# Mutating a minibinder against an adenylate kinase-like protein

The target is an adenylate kinase-like protein from Beijerinckia indica, possibly a single domain of it.

Target sequence: MVVTHRLLLFGVSGVGKTTACRSYTLRHANVLCLNAGSLLSAASHCEANELRSSSSDAIIRRQFFLADALDRQLRGCNAELVIIDGHAIIDNNRELVRVPVEVVQSLKPHGLLLLEASVSDIFHRRLERKQCPYRSELELSLEMEQERQAVESYANELGLPFEKACSTKGFELDAIVQAIRPRLG

Starting binder: SDEKDEIISKGKELLSALYKYLKDNADDDEAFDLFQSTKQILADLMGPDFHAFFAEFVKKDDN

Predicted complex (target, then binder):
Amino acid sequence: MVVTHRLLLFGVSGVGKTTACRSYTLRHANVLCLNAGSLLSAASHCEANELRSSSSDAIIRRQFFLADALDRQLRGCNAELVIIDGHAIIDNNRELVRVPVEVVQSLKPHGLLLLEASVSDIFHRRLERKQCPYRSELELSLEMEQERQAVESYANELGLPFEKACSTKGFELDAIVQAIRPRLG
Amino acid sequence: SDEKDEIISKGKELLSALYKYLKDNADDDEAFDLFQSTKQILADLMGPDFHAFFAEFVKKDDN
């Protein structure tokens, strides 16, 4: 019988989560990588940028549909590991909205991962992508600190294994996944 | 069944092509989604044989 472990991978936009997940998934047979925003967009017929432009209450309400979207995606899944990349802090262009711990709990994760990188690297990646044209390095630093604090709080409140890594050039998830995997139950 | 074997054969070809393509085009969302879907289908159809198959072309490409 296959046991599928669920890892939530956090980190602010531009930290390199998607790149690291895809590289890992390309090299490992029994791994599936899903993006939380894409799951919500497919379920709601909304673009990711439309999700971010909503009010705080609307953003939070939509996050509660993520668990059902994930369960549908994983029906009949035989992967040993599913990595769900997402955000703890969502910028709606007015304020930073924290995803409630109840949303995280509803996903039934076995462990939490956090990627961080230098503020300068993330800032320049975001400028190249034009994803957040109004964000200063100081505002980005605040977003990153709030992301870290939220994820650490989730791990503590839910009693979950937690690992953090700094994403550098050529970073791969292998070491952080290996570090957390024995503790996933 | 012969149909299941043909699905596996074509799935292997598709997975291999997507793998090679995505090595240099990892930001192609549609290709990556198709890669993952194909990988899941093959894992379901091949069972324990899938891991050895998958490792083979990952290993071969690293040469």

Nothing here was measured: every structure and every effect on binding is a model's prediction.

## A26V

Q: What is the expected affinity change for the A26V variant?

A: An increase over the starting design. The binder's Ala26, in a loop, makes a backbone hydrogen bond to the target's Arg22. Valine keeps that bond and adds side-chain contact with the target's Thr19 and Arg22, probably covering surface that alanine is too short to reach. The mutation is carried forward.

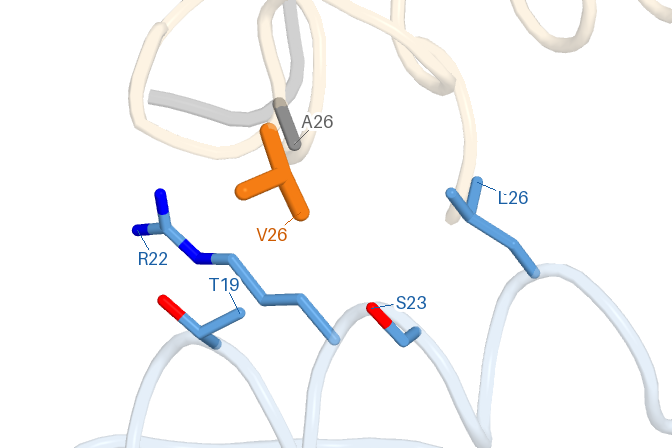
A26V near the target's Thr19, Arg22, Ser23 and Leu26, with the old side chain in gray, the new one in orange and target residues in blue. Here and below, any dashes link polar atoms that lie close in one sampled model; the text counts only contacts that most of the models share.

## D44S, H51K and D61A

Q: How does this variant fare against the best design so far?

A: It is predicted to fare better. In the binder's third helix, His51 rests against the target's Ala29, whereas Lys51 forms a salt bridge with the target's Glu80. Ser44, in the second helix, gives up aspartate's hydrogen bond to the target's Asn78, and position 61 makes no lasting contact either way. The salt bridge may help, but this variant cannot separate the three mutations. All are carried forward.

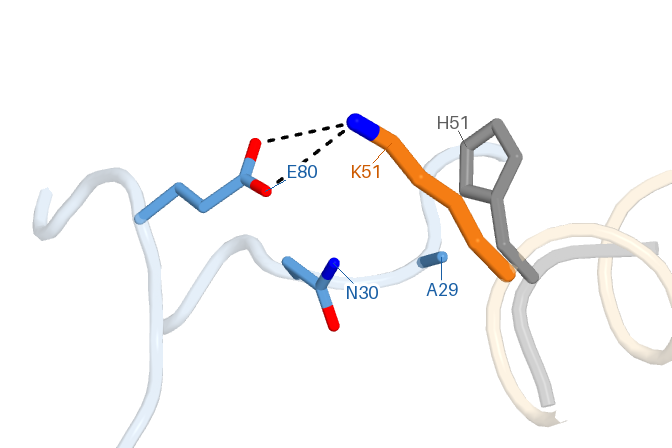
H51K with the target's Ala29, Asn30 and Glu80.

## S9A, K39M and F57M

Q: Is this variant worth synthesizing for tighter predicted binding?

A: No, it is expected to bind worse. The binder's Lys39, in the second helix, hydrogen-bonds to the target backbone at Thr25, His28, Ala29 and Val31. Methionine cannot donate those bonds and simply leans on the target's Asn30. The binder's Val58 also loses the target's Arg27. Positions 9 and 57 stay off the interface, making K39M the likeliest cause, though it is not isolated.

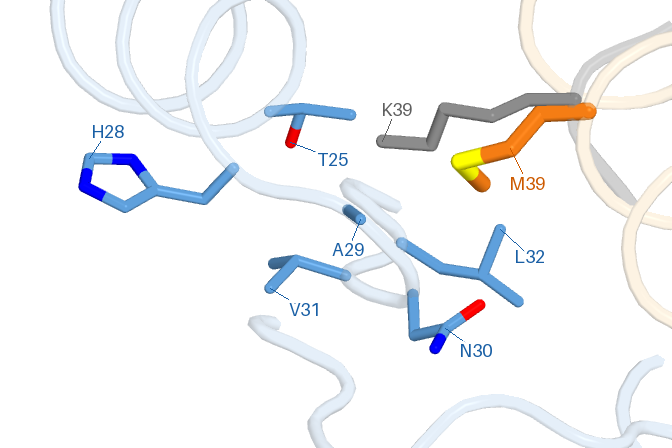
K39M with the target's Thr25 and His28 through Leu32.

## L22F

Q: How is affinity expected to change with L22F?

A: It drops sharply. The binder's Leu22, in the first helix, sits against the target's Leu26. Phenylalanine keeps that contact and reaches the target's Arg22, but the binder's Val26 loses its packing against that arginine. The ring may be crowding a useful neighbor.

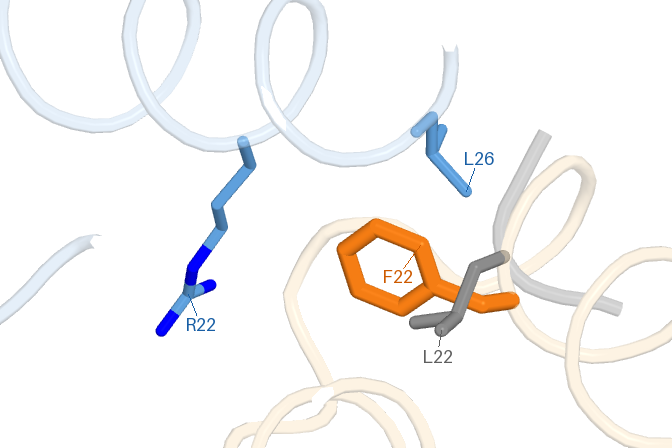
L22F with the target's Arg22 and Leu26.

## F32Q, F35M and V58I

Q: How does this variant compare with the best design so far?

A: It is predicted to fare far worse. The binder's Phe32, in the second helix, lies across the target's Arg22, Thr25 and Cys33, while glutamine reaches only Arg22. The binder's Gln36 also loses the target's Thr25, and its Lys39 loses the bond to Val31. Met35 and Ile58 retain their target partners, Leu26 and Arg27. That points toward the missing ring at 32, without proving it.

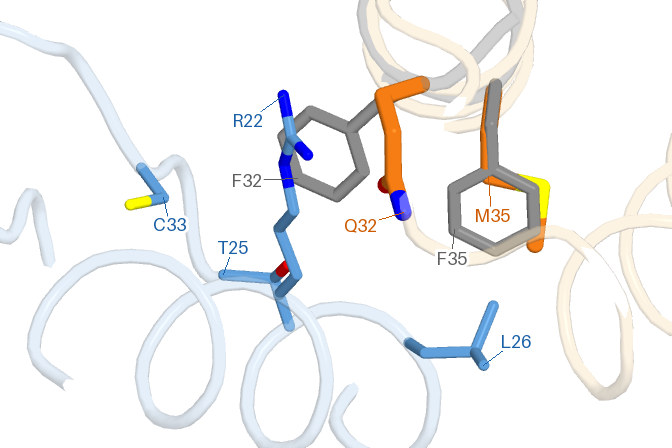
F32Q and F35M with the target's Arg22, Thr25, Leu26 and Cys33.

## L22H

Q: Is L22H worth making if the goal is tighter predicted binding?

A: No, it is expected to bind much worse. Histidine still meets the target's Leu26, but is a more polar partner for it. The binder's Lys39 gains some contact, while its Val26, Phe32 and Gln36 lose packing against the target's Arg22, Cys33 and Thr25, respectively. As with phenylalanine, a flat ring seems to fit poorly here.

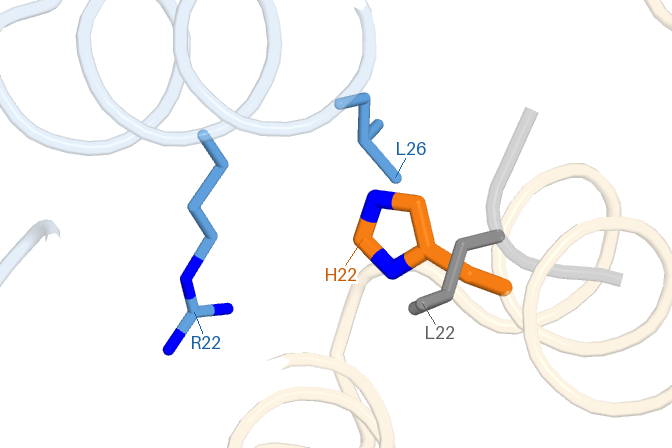
L22H with the target's Arg22 and Leu26.

## K51N

Q: What affinity change is predicted for K51N?

A: None to speak of. The binder trades its salt bridge with the target's Glu80 for a hydrogen bond to the target's Asn30. Either the two are worth about the same or neither matters much, so the salt bridge appears dispensable. Lys51 stays.

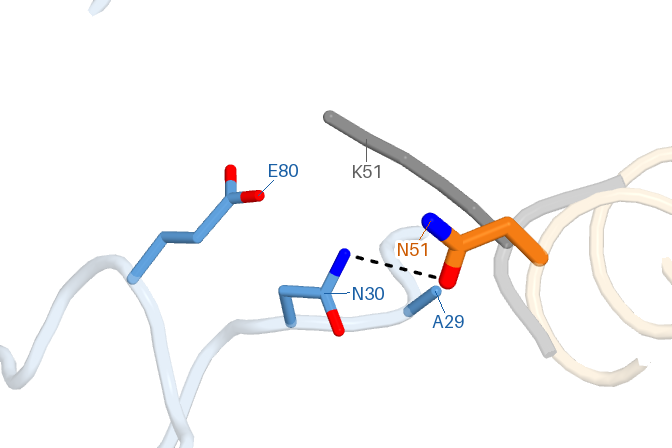
K51N with the target's Ala29, Asn30 and Glu80.

## K39Y

Q: How does K39Y fare against the best design so far?

A: Far worse, by prediction. Tyrosine touches the target's Ala29 and Asn30 and hydrogen-bonds to Asn30, but lysine's backbone bonds are gone. The binder's Phe50 also loses the target's Ala29, and its Phe54 loses Leu26 and Arg27. Lysine's charged tip probably suits the backbone oxygens where the target helix ends, a role tyrosine cannot fill.

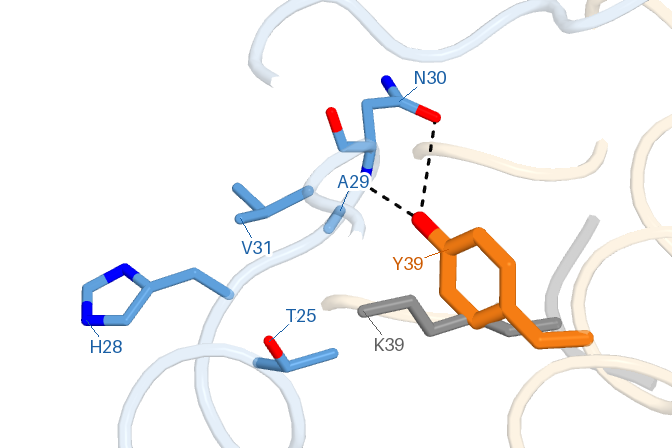
K39Y with the target's Thr25 and His28 through Val31.

## F50Y

Q: Is F50Y worth synthesizing for a predicted gain in binding?

A: Probably not, as predicted binding looks unchanged. In the binder's third helix, tyrosine preserves phenylalanine's contact with the target's Ala29 and adds a hydrogen bond to its backbone. That bond may only replace one made with water. Phe50 stays.

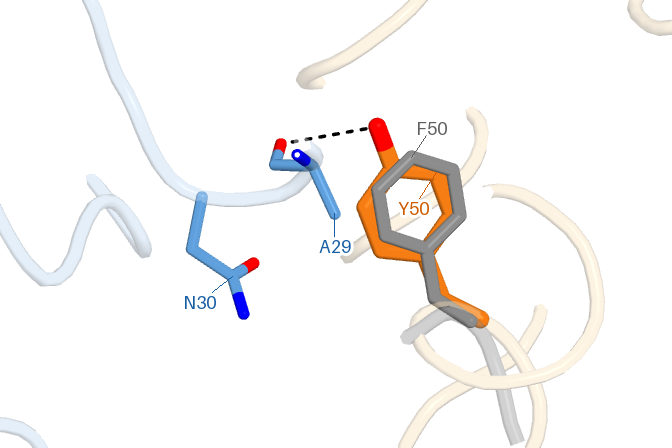
F50Y with the target's Ala29 and Asn30.

## D29Q

Q: What is D29Q expected to do to affinity?

A: Very little. The binder's Asp29, in the second helix, forms a salt bridge with the target's Arg22, whereas glutamine only grazes Arg22 and Ser38. A new backbone hydrogen bond between the binder's Asp27 and that arginine may compensate. Asp29 stays.

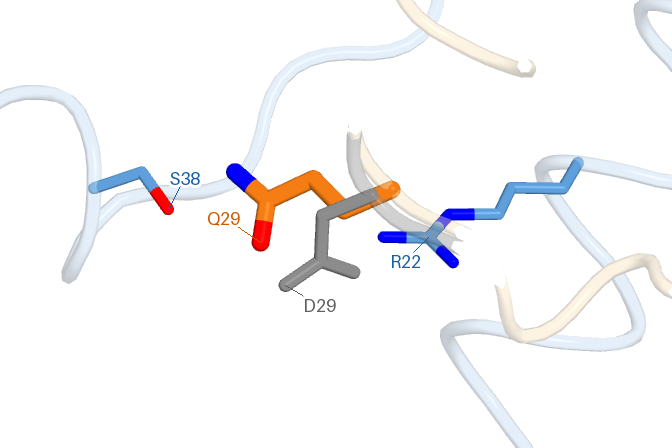
D29Q with the target's Arg22 and Ser38.

## L22V, Q36H and K39R

Q: How does this variant measure up to the best design so far?

A: It is predicted to do far worse. The binder's Gln36, in the second helix, nestles against the target's Thr25, Leu32 and Cys33 and hydrogen-bonds to the Cys33 backbone. Histidine keeps none of this. Arg39 bonds to the target backbone at Thr25 and Leu26, missing lysine's bonds to His28, Ala29 and Val31. Val22 still touches the target's Leu26, but the binder's Phe54 no longer does. Any of the three mutations could contribute.

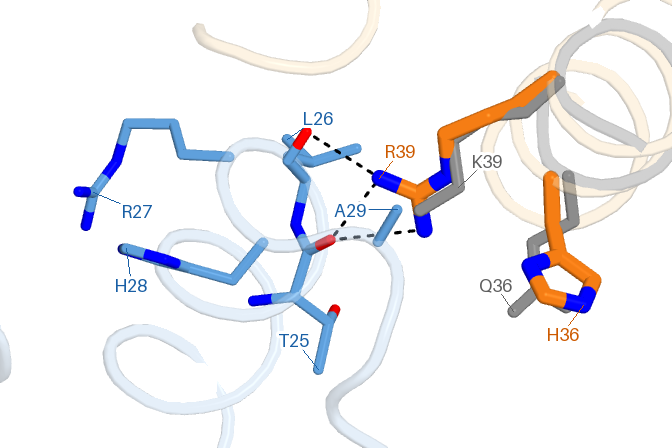
K39R and Q36H with the target's Thr25 through Ala29, the old binder laid onto the new pose.

## F32D

Q: Is F32D worth making for tighter predicted binding?

A: No, it is expected to bind far worse. The model cannot place this binder reliably, so there are no new contacts to read. A small, charged aspartate presumably cannot replace a ring covering the target's Arg22, Thr25 and Cys33, even with arginine's positive charge nearby.

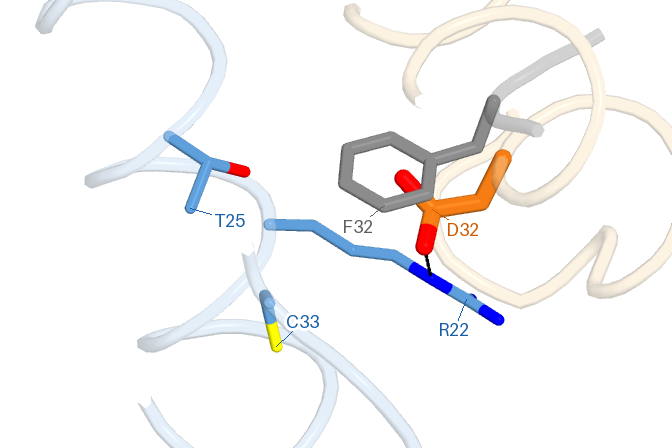
F32D with the target's Arg22, Thr25 and Cys33.

## Q36F, K39R and K51R

Q: What is the expected affinity change for this variant?

A: A large decrease. The binder's Arg51 keeps the salt bridge to the target's Glu80, but Phe36 loses all of glutamine's contacts, and Arg39 again bonds to the target's Thr25 and Leu26. The binder's Phe32 also shifts from the target's Thr25 and Cys33 to Leu26. Positions 36 and 39 are the likely sources of trouble, though their effects cannot be separated.

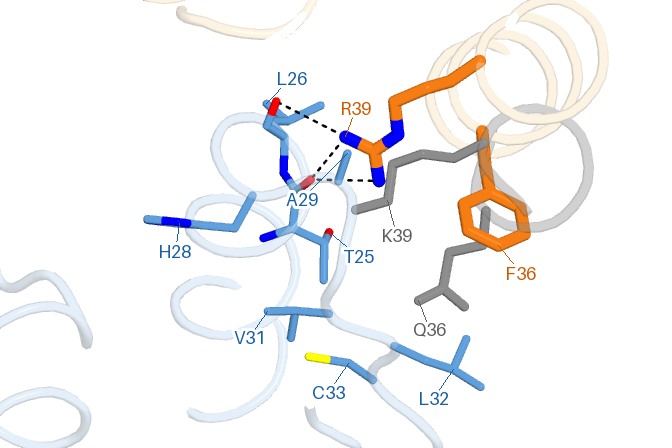
K39R and Q36F with the target's Thr25, Leu26, His28, Ala29 and Val31 through Cys33.

## L22I, A43T and K51Q

Q: How does this variant fare beside the best design so far?

A: It is predicted to fare worse. The binder's Ile22 keeps the target's Leu26, and Thr43, in the second helix, settles against the target's Asn78, which alanine only brushes. Gln51 exchanges the salt bridge for contact with the target's Ala29 and a hydrogen bond to Asn30, much like the neutral K51N. The contacts do not explain the decline.

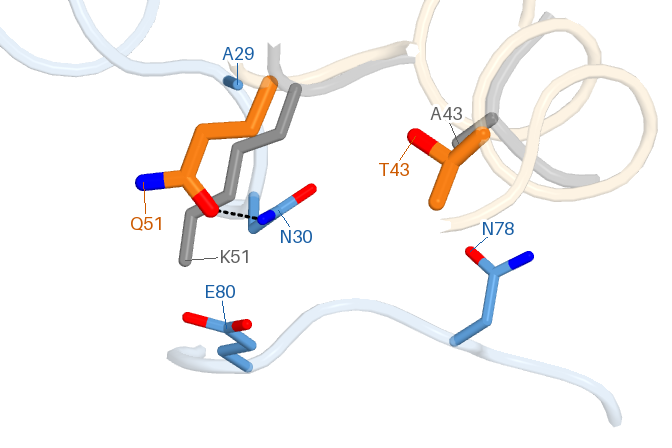
K51Q and A43T with the target's Ala29, Asn30, Asn78 and Glu80.

## S44Y

Q: Is S44Y worth synthesizing to improve predicted binding?

A: Probably not, since binding is expected to stay about level. Serine and tyrosine both just skim the target's Asn78, suggesting that this binder position lies at the rim, where extra bulk finds little to hold. Ser44 stays.

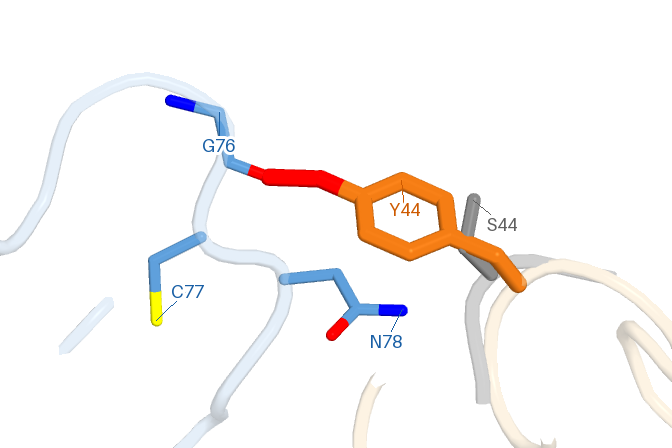
S44Y with the target's Gly76, Cys77 and Asn78.

## F32W

Q: How is F32W expected to change affinity?

A: It decreases. Tryptophan retains the target's Arg22, Thr25 and Cys33 and also reaches Leu26, but the binder's Gln36 loses the target's Thr25. The larger ring may crowd that neighbor. The predicted penalty is milder than with aspartate, consistent with a site that prefers a ring of phenylalanine's size.

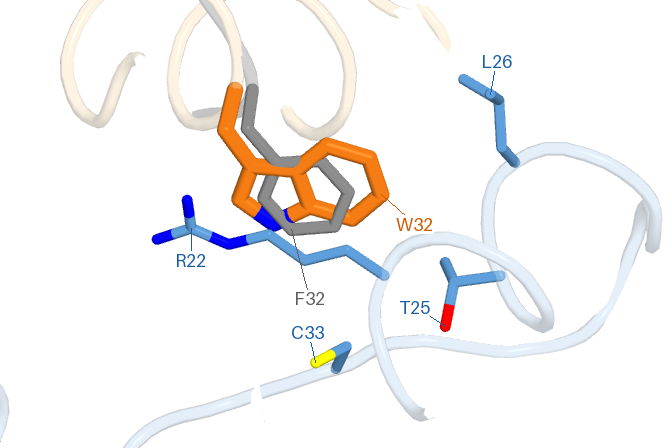
F32W with the target's Arg22, Thr25, Leu26 and Cys33.

## F32Y, F35I and K39V

Q: How does this variant compare with the best design so far?

A: It is predicted to fare far worse, with no trustworthy placement on the target. The binder's Tyr32 adds a hydroxyl, Ile35 removes a ring that lay against the target's Leu26, and Val39 cannot make lysine's hydrogen bonds. Each could hurt, but none is isolated.

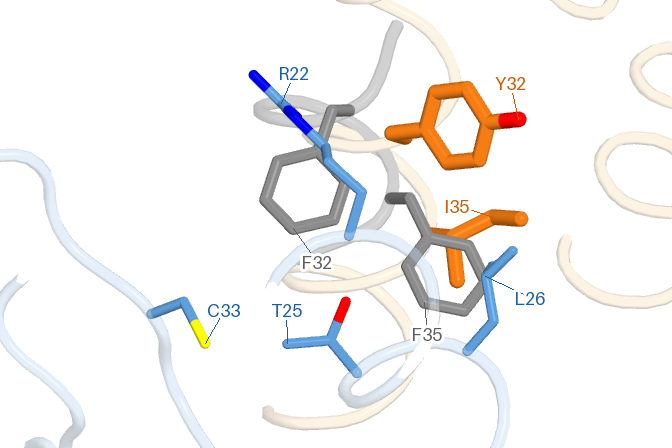
F32Y and F35I with the target's Arg22, Thr25, Leu26 and Cys33.

## What this target wants

The best design overall carries A26V, D44S, H51K and D61A. It is predicted to bind far better than the starting design, with a confidently modelled interface.

Final binder: SDEKDEIISKGKELLSALYKYLKDNVDDDEAFDLFQSTKQILASLMGPDFKAFFAEFVKKADN

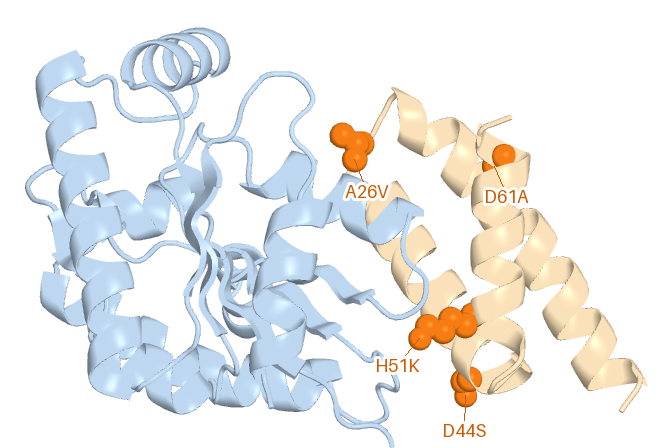
The final complex, with the target in pale blue, the binder in pale orange and side chains that differ from the start as orange spheres.

The predictions favor a snug hydrophobic cover for the target helix around Arg22, Thr25 and Leu26. On the binder, that means valine over alanine at 26, leucine at 22 and phenylalanine at 32. The binder's Tyr19, Phe35 and Phe54 also surround the target's Leu26, though none is tested alone.

They also favor polar side chains that reach the target backbone: the binder's Lys39 where the target helix ends, and Gln36 at the target's Cys33. Every variant replacing either scores worse, although only K39Y does so alone.

Binder positions 29, 44, 50 and 51 look more forgiving, and either salt bridge can be exchanged at little predicted cost. The changes to avoid are rings at 22, aspartate or tryptophan at 32, and anything that gives up the backbone hydrogen bonds from 36 and 39.